The target is a histone acetyltransferase from Halobacteria. The site is a largely helical surface, with some loops and strands, where charged and aromatic side chains lie close together. The binder is a nanobody (VHH) of 114 residues.

Target sequence: MTRRLPLPDVRPTQLYISSEKLEGVLDWFDFDEPNGDPLPAFEHEGTWYLSDGHTRAVAAVLAGAETLQIRRDEHVREEYDFDAYLTCIEWCDDAGVETVRDLIGRVVEPETFEERWSERCQSIHE

Starting nanobody: QVQLVESGGGLVQAEGSLRLSCLVSGDDFDDDAMGWYRQAPGKQREFVARINFIFSTFYADSVRGRFTISKDNSKKTLYLQMGSLQPEDTAVYYCRLEDYPDYWGQGTQVTVSS

In silico complex, binder last:
């Protein structure tokens, strides 16, 4: 199931973007067709959140996209630890990260991404 | 263009351990959800384990408690630590990018002897 939503209607669950990963995405990204493969997302309390693909979403915004194409990621509720995603939502709310556009100012070097994001996520599961 | 290369398979005695690796190379999709699947001779490919970008994991019931999936984003490498191996775990093991259609490695053979 695929749908296209305005950019403000799809919220992130990631606080930072790795500059190395963004560079890699931009090497192959089609700026003329920024809504390629649908991004995985889930709905919670009437709001859509990305469950992955934040770097591709940033690339789409940099290419001028005003909408994002998403698909429902059934793994979030059926398989993964959904409470971990709720924690990520709370972190984004606390940091004022409400749309993918807010991530443009949060592109950081790989070592900072590992320290501020990856290690933080791993701590949820400890 | 993304390539997935599995390694670490081999022959091991029952109750033994192996660690599989999957190196992601080429264009960079390594912040996507990734998984391990396996296919025994004459059987359908089956799910083994999955990990997402926030390090949440999920395991097939047949391997839960014996196998551990992990990833190292800086090395673009997915791992599967397999313990308490049994002959029924004998299969070709494949890694996969879960969010993109049909991105599979070529597989690595694991053979568990009794």
């Amino acid at each position: 199931m695929t749908r296209r939503l305005p950019l403000p209607d799809v919220r992130p669950t990631q606080l930072y973007i790795s500059s190395e990963k963004l560079e890699g995405v931009l090497d192959w990204f089609d700026f003329d067709e920024p809504n390629g493969d649908p991004l995985p997302a889930f709905e919670h309390e009437g709001t859509w959140y990305l469950s992955d693909g934040h770097t591709r979403a940033v690339a789409a915004v940099l290419a001028g996209a005003e909408t994002l194409q998403i698909r429902r990621d059934e793994h979030v509720r059926e398989e993964y630890d959904f409470d971990a995603y709720l924690t990520c939502i709370e972190w984004c709310d606390d940091a004022g990260v409400e749309t993918v556009r807010d991530l443009i100012g949060r592109v950081v070097e790989p070592e900072t991404f590992e320290e501020r994001w990856s290690e933080r996520c791993q701590s949820i599961h400890e | 263009q993304v390539q997935l290369v599995e390694s670490g398979g081999g022959l091991v005695q029952a109750e033994g351990s192996l660690r599989l690796s999957c190196l992601v190379s080429g264009d960079d999709f390594d912040d996507d959800a990734m998984g391990w699947y396996r296919q025994a001779p004459g059987k359908q490919r089956e799910f083994v384990a999955r990990i997402n970008f926030i390090f949440s994991t999920f395991y097939a019931d047949s391997v839960r408690g014996r196998f551990t999936i992990s990833k190292d984003n800086s090395k673009k490498t997915l791992y599967l630590q397999m313990g308490s191996l049994q002959p029924e775990d004998t299969a070709v093991y494949y890694c996969r990018l879960e969010d993109y259609p049909d991105y599979w490695g070529q597989g690595t053979q694991v053979t568990v002897s009794s």

Numbering runs sequentially along each chain and follows no antibody scheme. All structures and outcomes here are computed: a prediction of the interface decides each comparison, and nothing is measured in an assay. Each mutant is built on and compared with the reference, the best design so far, which at first is the starting nanobody.

## Methionine at 55

With methionine in place of Phe55 in CDR2, the mutant comes out behind in the prediction. The phenylalanine lies against target Ser118 and Gln122. Methionine keeps Gln122 and the backbone hydrogen bond to target His125, but trades Ser118 for Cys121, while binder Asp27 and Phe29 leave target Trp28. A flat ring may suit this helical surface better than a flexible chain.

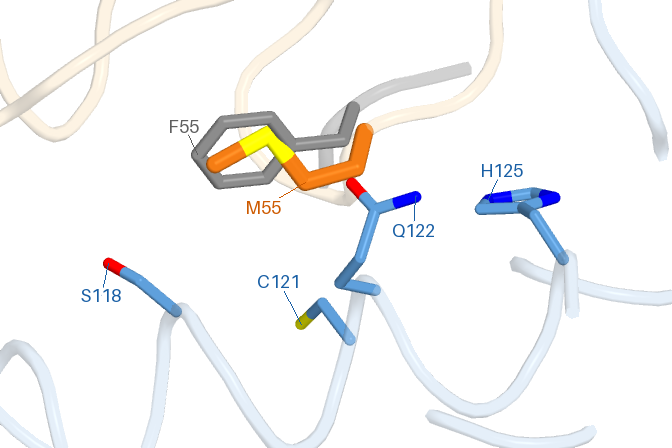
Methionine (orange) in place of Phe55 (gray), with target Ser118, Cys121, Gln122 and His125 in blue. The close-ups each come from a single predicted structure, whose polar contacts are dashed; the text goes by what most predictions agree on, which may be fewer bonds.

## Methionine at 27

Methionine in place of Asp27 in CDR1 makes little predicted difference. Aspartate touches target Trp28, and methionine reaches Lys21 as well. That gain may be offset elsewhere, as binder Ala33 loses its backbone hydrogen bond to target Asp52. The reference keeps Asp27.

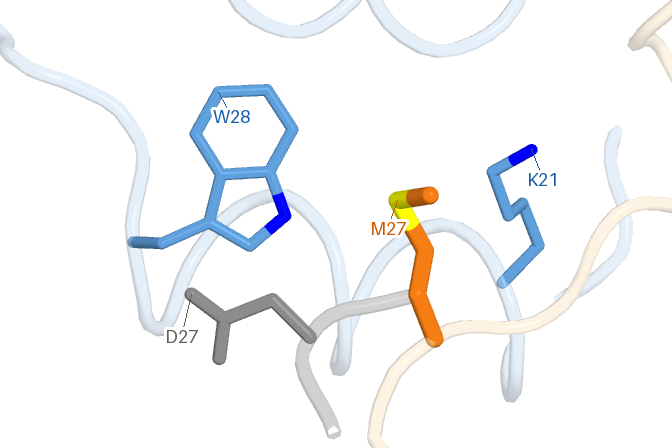
Methionine in place of Asp27, beside target Lys21 and Trp28.

## Methionine at 52

Methionine in place of Asp52's neighbour in the complex, binder Asn52 of CDR2, is expected to hurt badly. The asparagine rests against target Tyr80 and hydrogen-bonds to Tyr85. Methionine has no amide to make that bond, which is a plausible cause, but the mutant cannot be placed reliably on the target, so its contacts are unknown.

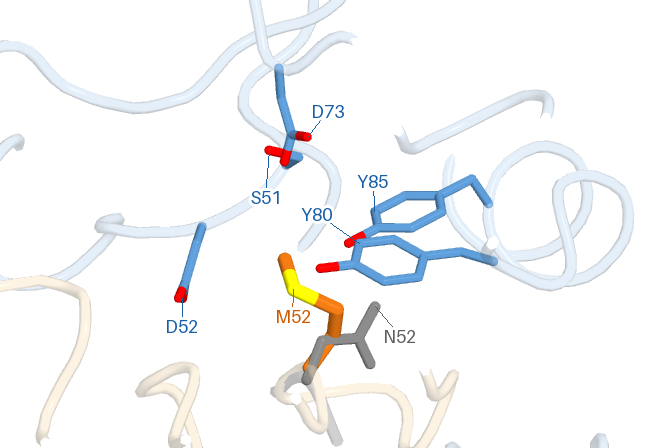
Methionine in place of Asn52, with target Asp52, Tyr80 and Tyr85.

## Lysine at 53

The mutant with lysine in place of Phe53 in CDR2 is about level with the reference in silico and is not kept. The ring sits among target Gln14, Ser51, Asp52, His54, Tyr85 and Trp117. Lysine stays against Asp52 and hydrogen-bonds to Gln14 and His54. Either these bonds make up for the lost packing, or the ring contributes less than its many neighbours suggest.

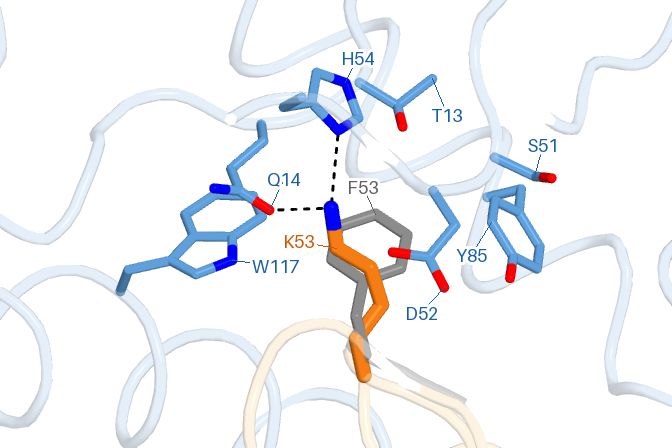
Lysine in place of Phe53, among target Gln14, Asp52, His54, Tyr85 and Trp117.

## Tyrosine at 32 and leucine at 57

Tyrosine in place of Asp32 in CDR1, together with leucine in place of Thr57 in CDR2, underperforms in silico. Tyrosine removes a negative charge near target Asp52 and lies against target Arg56, but binder Tyr100 loses its hydrogen bond to that arginine. Position 57 only grazes target Glu79 and Tyr80 in either form. The lost bond may outweigh the relief of repulsion, though neither mutation can be blamed alone.

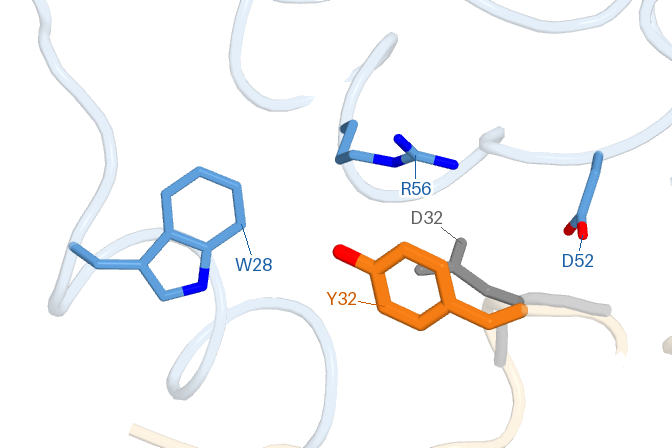
Tyrosine in place of Asp32, near target Trp28, Asp52 and Arg56.

## Threonine at 28

Threonine in place of Asp28 in CDR1 leaves the prediction essentially unchanged. The aspartate hardly reaches the nearby target helix, whereas threonine settles against its Lys21 and Gly24. Meanwhile binder Phe29 comes away from target Trp28, which may cancel the gain. The starting nanobody remains the reference.

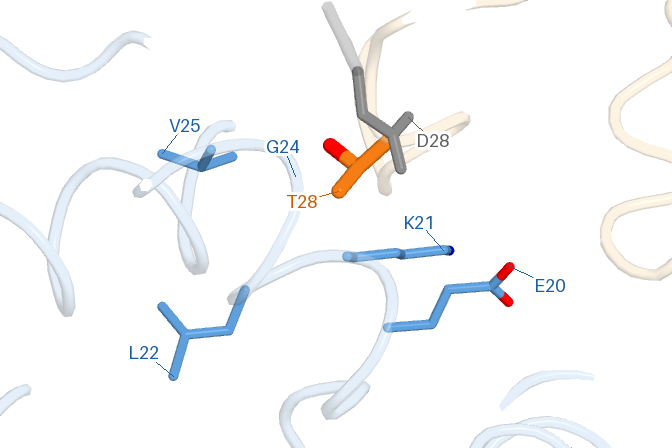
Threonine in place of Asp28, with target Glu20, Lys21, Gly24 and Val25.

## Leucine at 31

Leucine in place of Asp31 in CDR1 comes out ahead in the prediction, and this mutant becomes the reference. Aspartate lies against target Lys21, which leucine only brushes, and binder Phe53 loses contact with target Asp52. These contacts do not explain the gain. One possibility is that a very acidic loop benefits from shedding a charge near a site with acidic residues of its own.

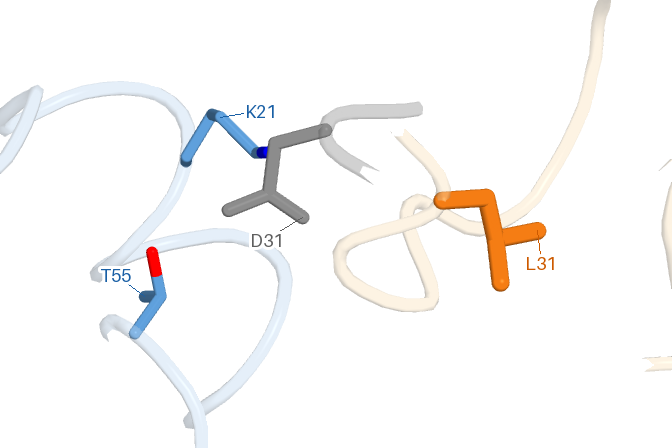
Leucine in place of Asp31, near target Lys21 and Thr55.

## Alanine at 53

With alanine in place of Phe53 in CDR2, the mutant outperforms the reference in silico by a wide margin and replaces it. The ring contacts target Thr13, Gln14, Ser51, His54, Tyr85 and Trp117, while alanine sits lightly by Ser51 and Asp52.

The gains appear in CDR1. Binder Leu31 now meets target Pro40 and Asp52, and binder Asp30 forms a backbone hydrogen bond to target Lys21 and escapes the like charge of Asp52. A reasonable inference is that a small residue lets the neighbouring loop settle, which would also fit the lack of gain from the long lysine.

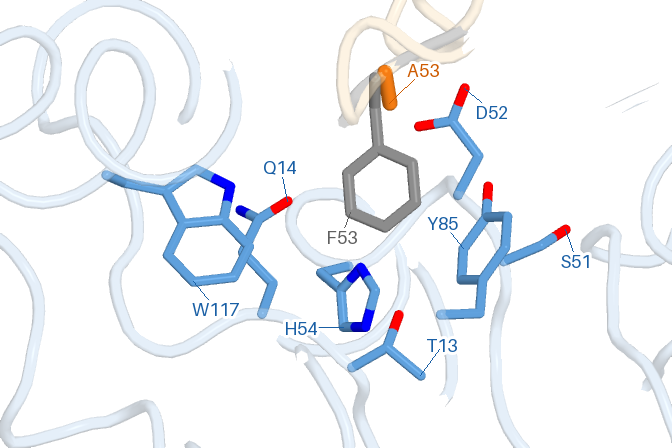
Alanine in place of Phe53, among target Gln14, Ser51, Asp52, His54, Tyr85 and Trp117.

## Isoleucine at 29

No clear change is predicted for isoleucine in place of Phe29 in CDR1. Phenylalanine scarcely touches target Lys21, and isoleucine makes a backbone hydrogen bond to target Arg56. Binder Asp27 and Asp28 also gain contacts along the target helix, but these additions bring no evident benefit, and the reference stands.

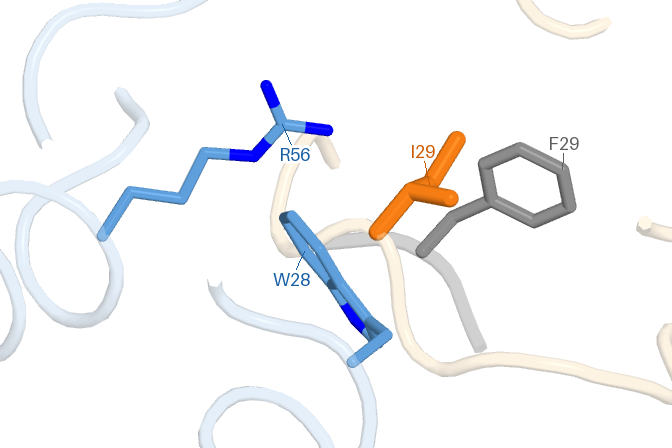
Isoleucine in place of Phe29, with target Trp28 and Arg56.

## Isoleucine at 55

Isoleucine in place of Phe55 in CDR2 falls far behind in the prediction. The backbone hydrogen bond to target His125 survives, but the packing against Ser118, Cys121 and Gln122 is gone. In CDR1, Asp30 loses its hold on target Lys21 and Arg56, and Leu31 leaves target Pro40. As with methionine, hydrophobicity alone seems a poor substitute for the ring's reach and shape.

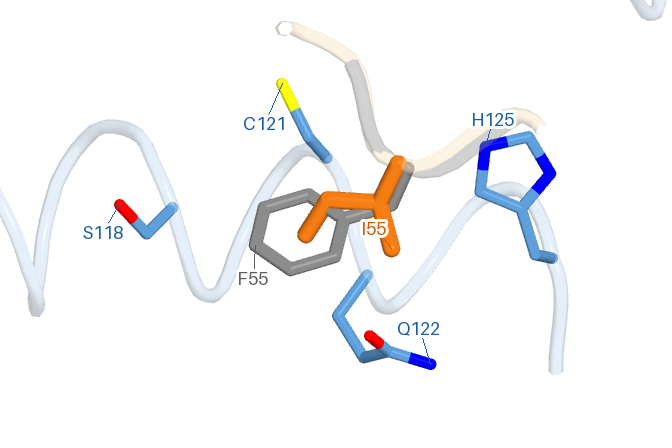
Isoleucine in place of Phe55, beside target Ser118, Cys121, Gln122 and His125.

## Threonine at 28 and isoleucine at 29

Combining threonine in place of Asp28 with isoleucine in place of Phe29 is expected to help, and both CDR1 mutations enter the reference. Aspartate lies against target Trp28 and makes a backbone hydrogen bond to it. Threonine keeps the bond and packs against target Lys21 and Gly24, perhaps helped by its methyl group. Position 29 stays at the fringe of Lys21.

Neither mutation helps alone, although threonine's single test is on the starting nanobody. The gain may therefore need the pair, or may reflect threonine acting alongside binder Leu31 and Ala53.

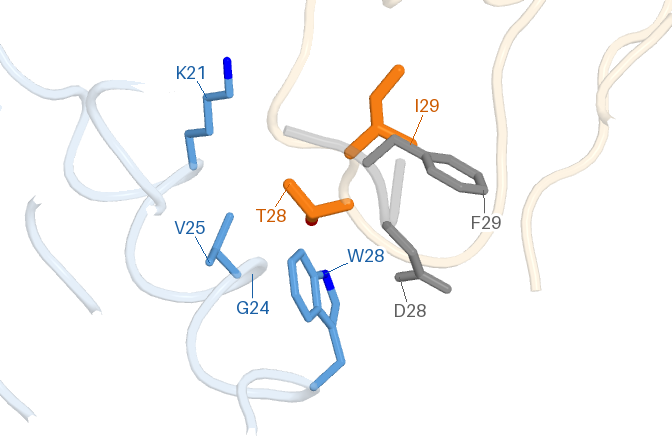
Threonine in place of Asp28 and isoleucine in place of Phe29, with target Lys21, Gly24, Val25 and Trp28.

## Histidine at 33 and serine at 55

A mutant with histidine in place of Ala33 in CDR1 and serine in place of Phe55 in CDR2 underperforms severely in silico. Histidine hydrogen-bonds to target Tyr80, which alanine hardly reaches. Serine retains target Gln122 but loses Ser118 and the backbone bond to His125, and binder Thr28 comes off its target helix. Losing the ring fits the other results at 55, but the histidine may share responsibility.

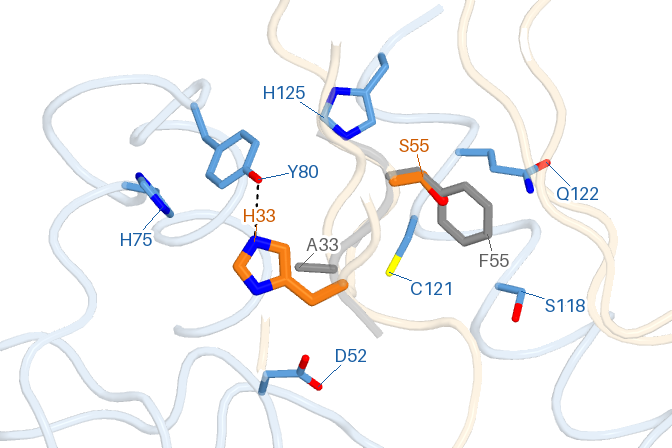
Histidine in place of Ala33 and serine in place of Phe55, with target Tyr80, Ser118, Gln122 and His125.

## Arginine at 56

Arginine in place of Ser56 in CDR2 is expected to hurt greatly. Serine fits against target Tyr80, hydrogen-bonds to the backbone of Asp81 and makes a backbone hydrogen bond to His125. Arginine instead touches target Ala84 and forms a salt bridge with Glu126. Binder Arg50 and Asn52 both leave target Tyr80, and Asn52 loses its bond to Tyr85. The long side chain appears to disrupt a network worth more than the new salt bridge.

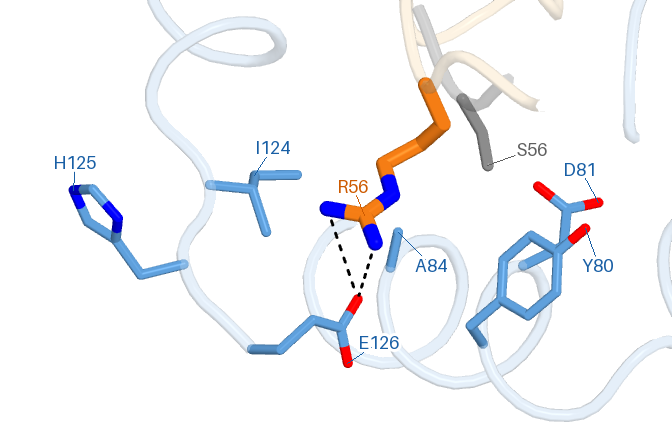
Arginine in place of Ser56, near target Tyr80, Asp81, Ala84, His125 and Glu126.

## Valine at 28 and leucine at 30

Valine in place of Thr28 plus leucine in place of Asp30, both in CDR1, comes out far behind in the prediction. Asp30 nestles against target Gly53, Thr55 and Arg56, hydrogen-bonding to the Thr55 side chain and the backbone of Thr55 and Arg56, with a further backbone bond to Lys21. Leucine merely brushes Lys21. Valine touches target Trp28 but lacks threonine's backbone bond and its packing with Lys21 and Gly24. Both positions lose contacts, so their effects cannot be separated.

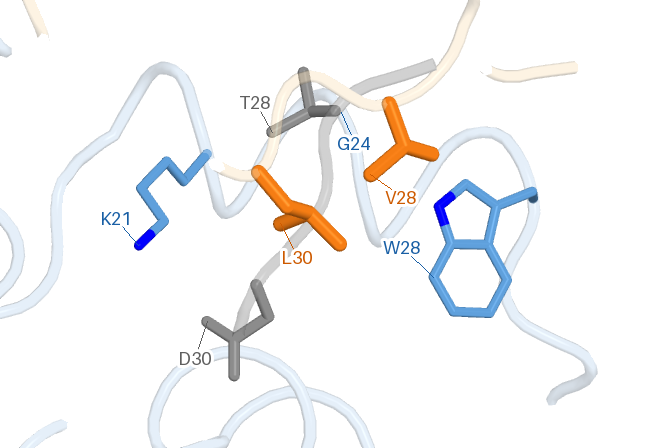
Valine in place of Thr28 and leucine in place of Asp30, with the old binder laid onto the new pose beside target Lys21, Gly24 and Trp28.

## Tyrosine at 30

On its own, tyrosine in place of Asp30 underperforms heavily in silico. It rests against target Lys21 and makes none of the aspartate's hydrogen bonds. The loss spreads along CDR1, as Thr28 gives up its bond to target Trp28 and Leu31 leaves target Pro40. The ring is probably too large for the niche beside target Thr55.

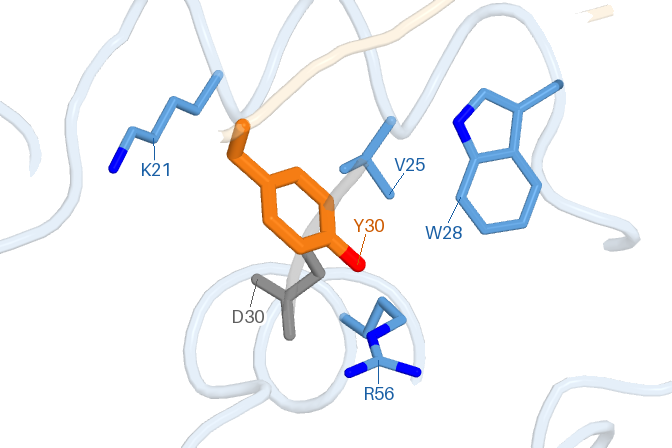
Tyrosine in place of Asp30, with the old binder laid onto the new pose near target Lys21, Val25, Trp28 and Arg56.

## Serine at 30

Serine in place of Asp30 roughly ties with the reference in the prediction and is not carried forward. It keeps the backbone bond to target Lys21 and touches Trp28 and Arg56, without aspartate's hydrogen bonds to Thr55 and Arg56. Those bonds and the negative charge thus seem dispensable. Taken with leucine and tyrosine, this suggests that the position needs a small, polar residue.

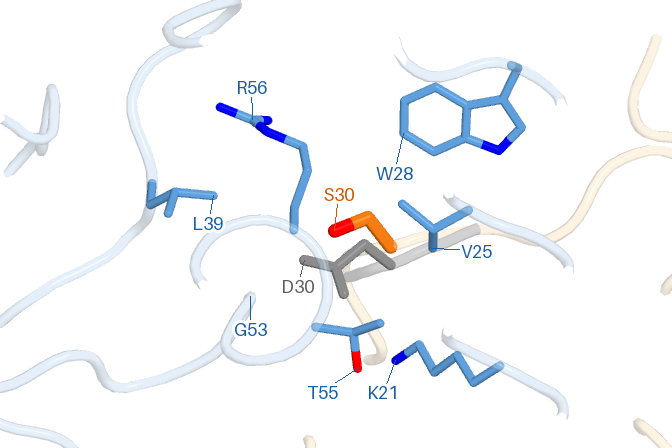
Serine in place of Asp30, among target Lys21, Trp28, Gly53, Thr55 and Arg56.

## Valine at 27 and lysine at 54

With valine in place of Asp27 in CDR1 and lysine in place of Ile54 in CDR2, the mutant lands far behind in the prediction. Valine makes closer contact with target Trp28. Isoleucine occupies a largely hydrophobic patch of target Ala84, Tyr85, Cys88 and Cys121, where lysine loses Ala84 and Cys121 and hydrogen-bonds to Thr13. Binder Thr28 and Asp30 also lose their backbone bonds to target Trp28 and Lys21. Placing a charge in that patch is a likely cost, though neither mutation is tested alone.

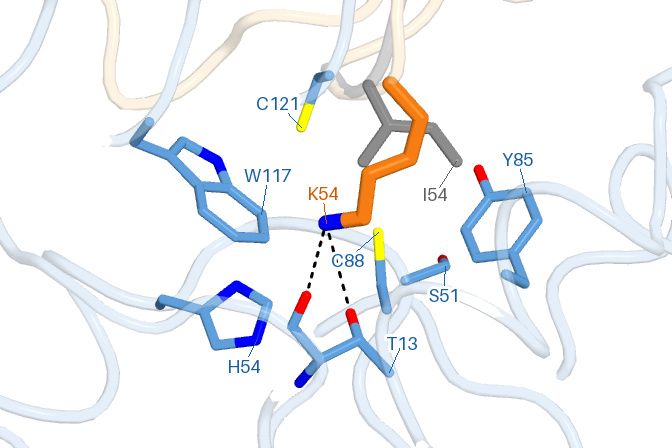
Lysine in place of Ile54, with target Thr13, Tyr85, Cys88 and Cys121.

## The resulting design

The best design carries threonine in place of Asp28, isoleucine in place of Phe29, leucine in place of Asp31 and alanine in place of Phe53. It comes out far ahead of the starting nanobody in the prediction, and its interface is modelled with confidence.

Final nanobody: QVQLVESGGGLVQAEGSLRLSCLVSGDTIDLDAMGWYRQAPGKQREFVARINAIFSTFYADSVRGRFTISKDNSKKTLYLQMGSLQPEDTAVYYCRLEDYPDYWGQGTQVTVSS

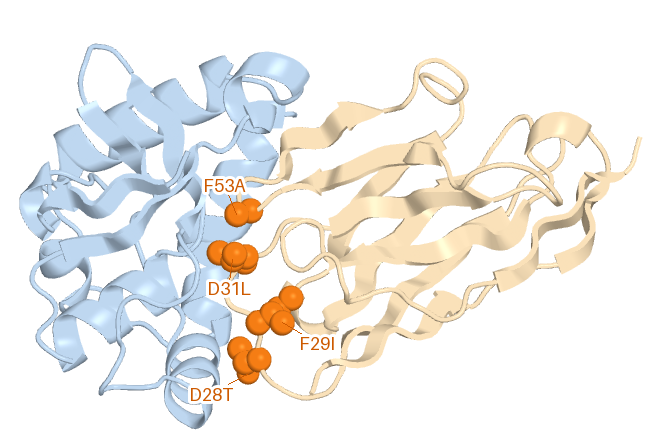
The whole final complex, with the target pale blue, the binder pale orange and the side chains that differ from the start as orange spheres.

## What this target wants

In CDR2, the predictions favor a small residue at 53, a hydrophobic isoleucine at 54 and phenylalanine at 55 against target Ser118 and Gln122. They also favor keeping the short, polar Asn52 and Ser56, which engage target Tyr80, Asp81 and Tyr85. Salt bridges from binder Arg50 to target Glu79 and from binder Asp99 to target Arg71 appear in both the starting and final models, but no mutant tests them.

In CDR1, the predictions favor a less acidic loop, with Thr28 and Ile29 together, Leu31 against target Pro40 and Asp52, and a small polar residue, aspartate or serine, at 30.

They disfavor bulk at binder position 30, long side chains at 52 and 56, loss of the ring at 55 and, less certainly, a charge at 54. Extra contacts at one position are a poor guide: a side chain seems to serve best when it lets both loops stay seated on the target.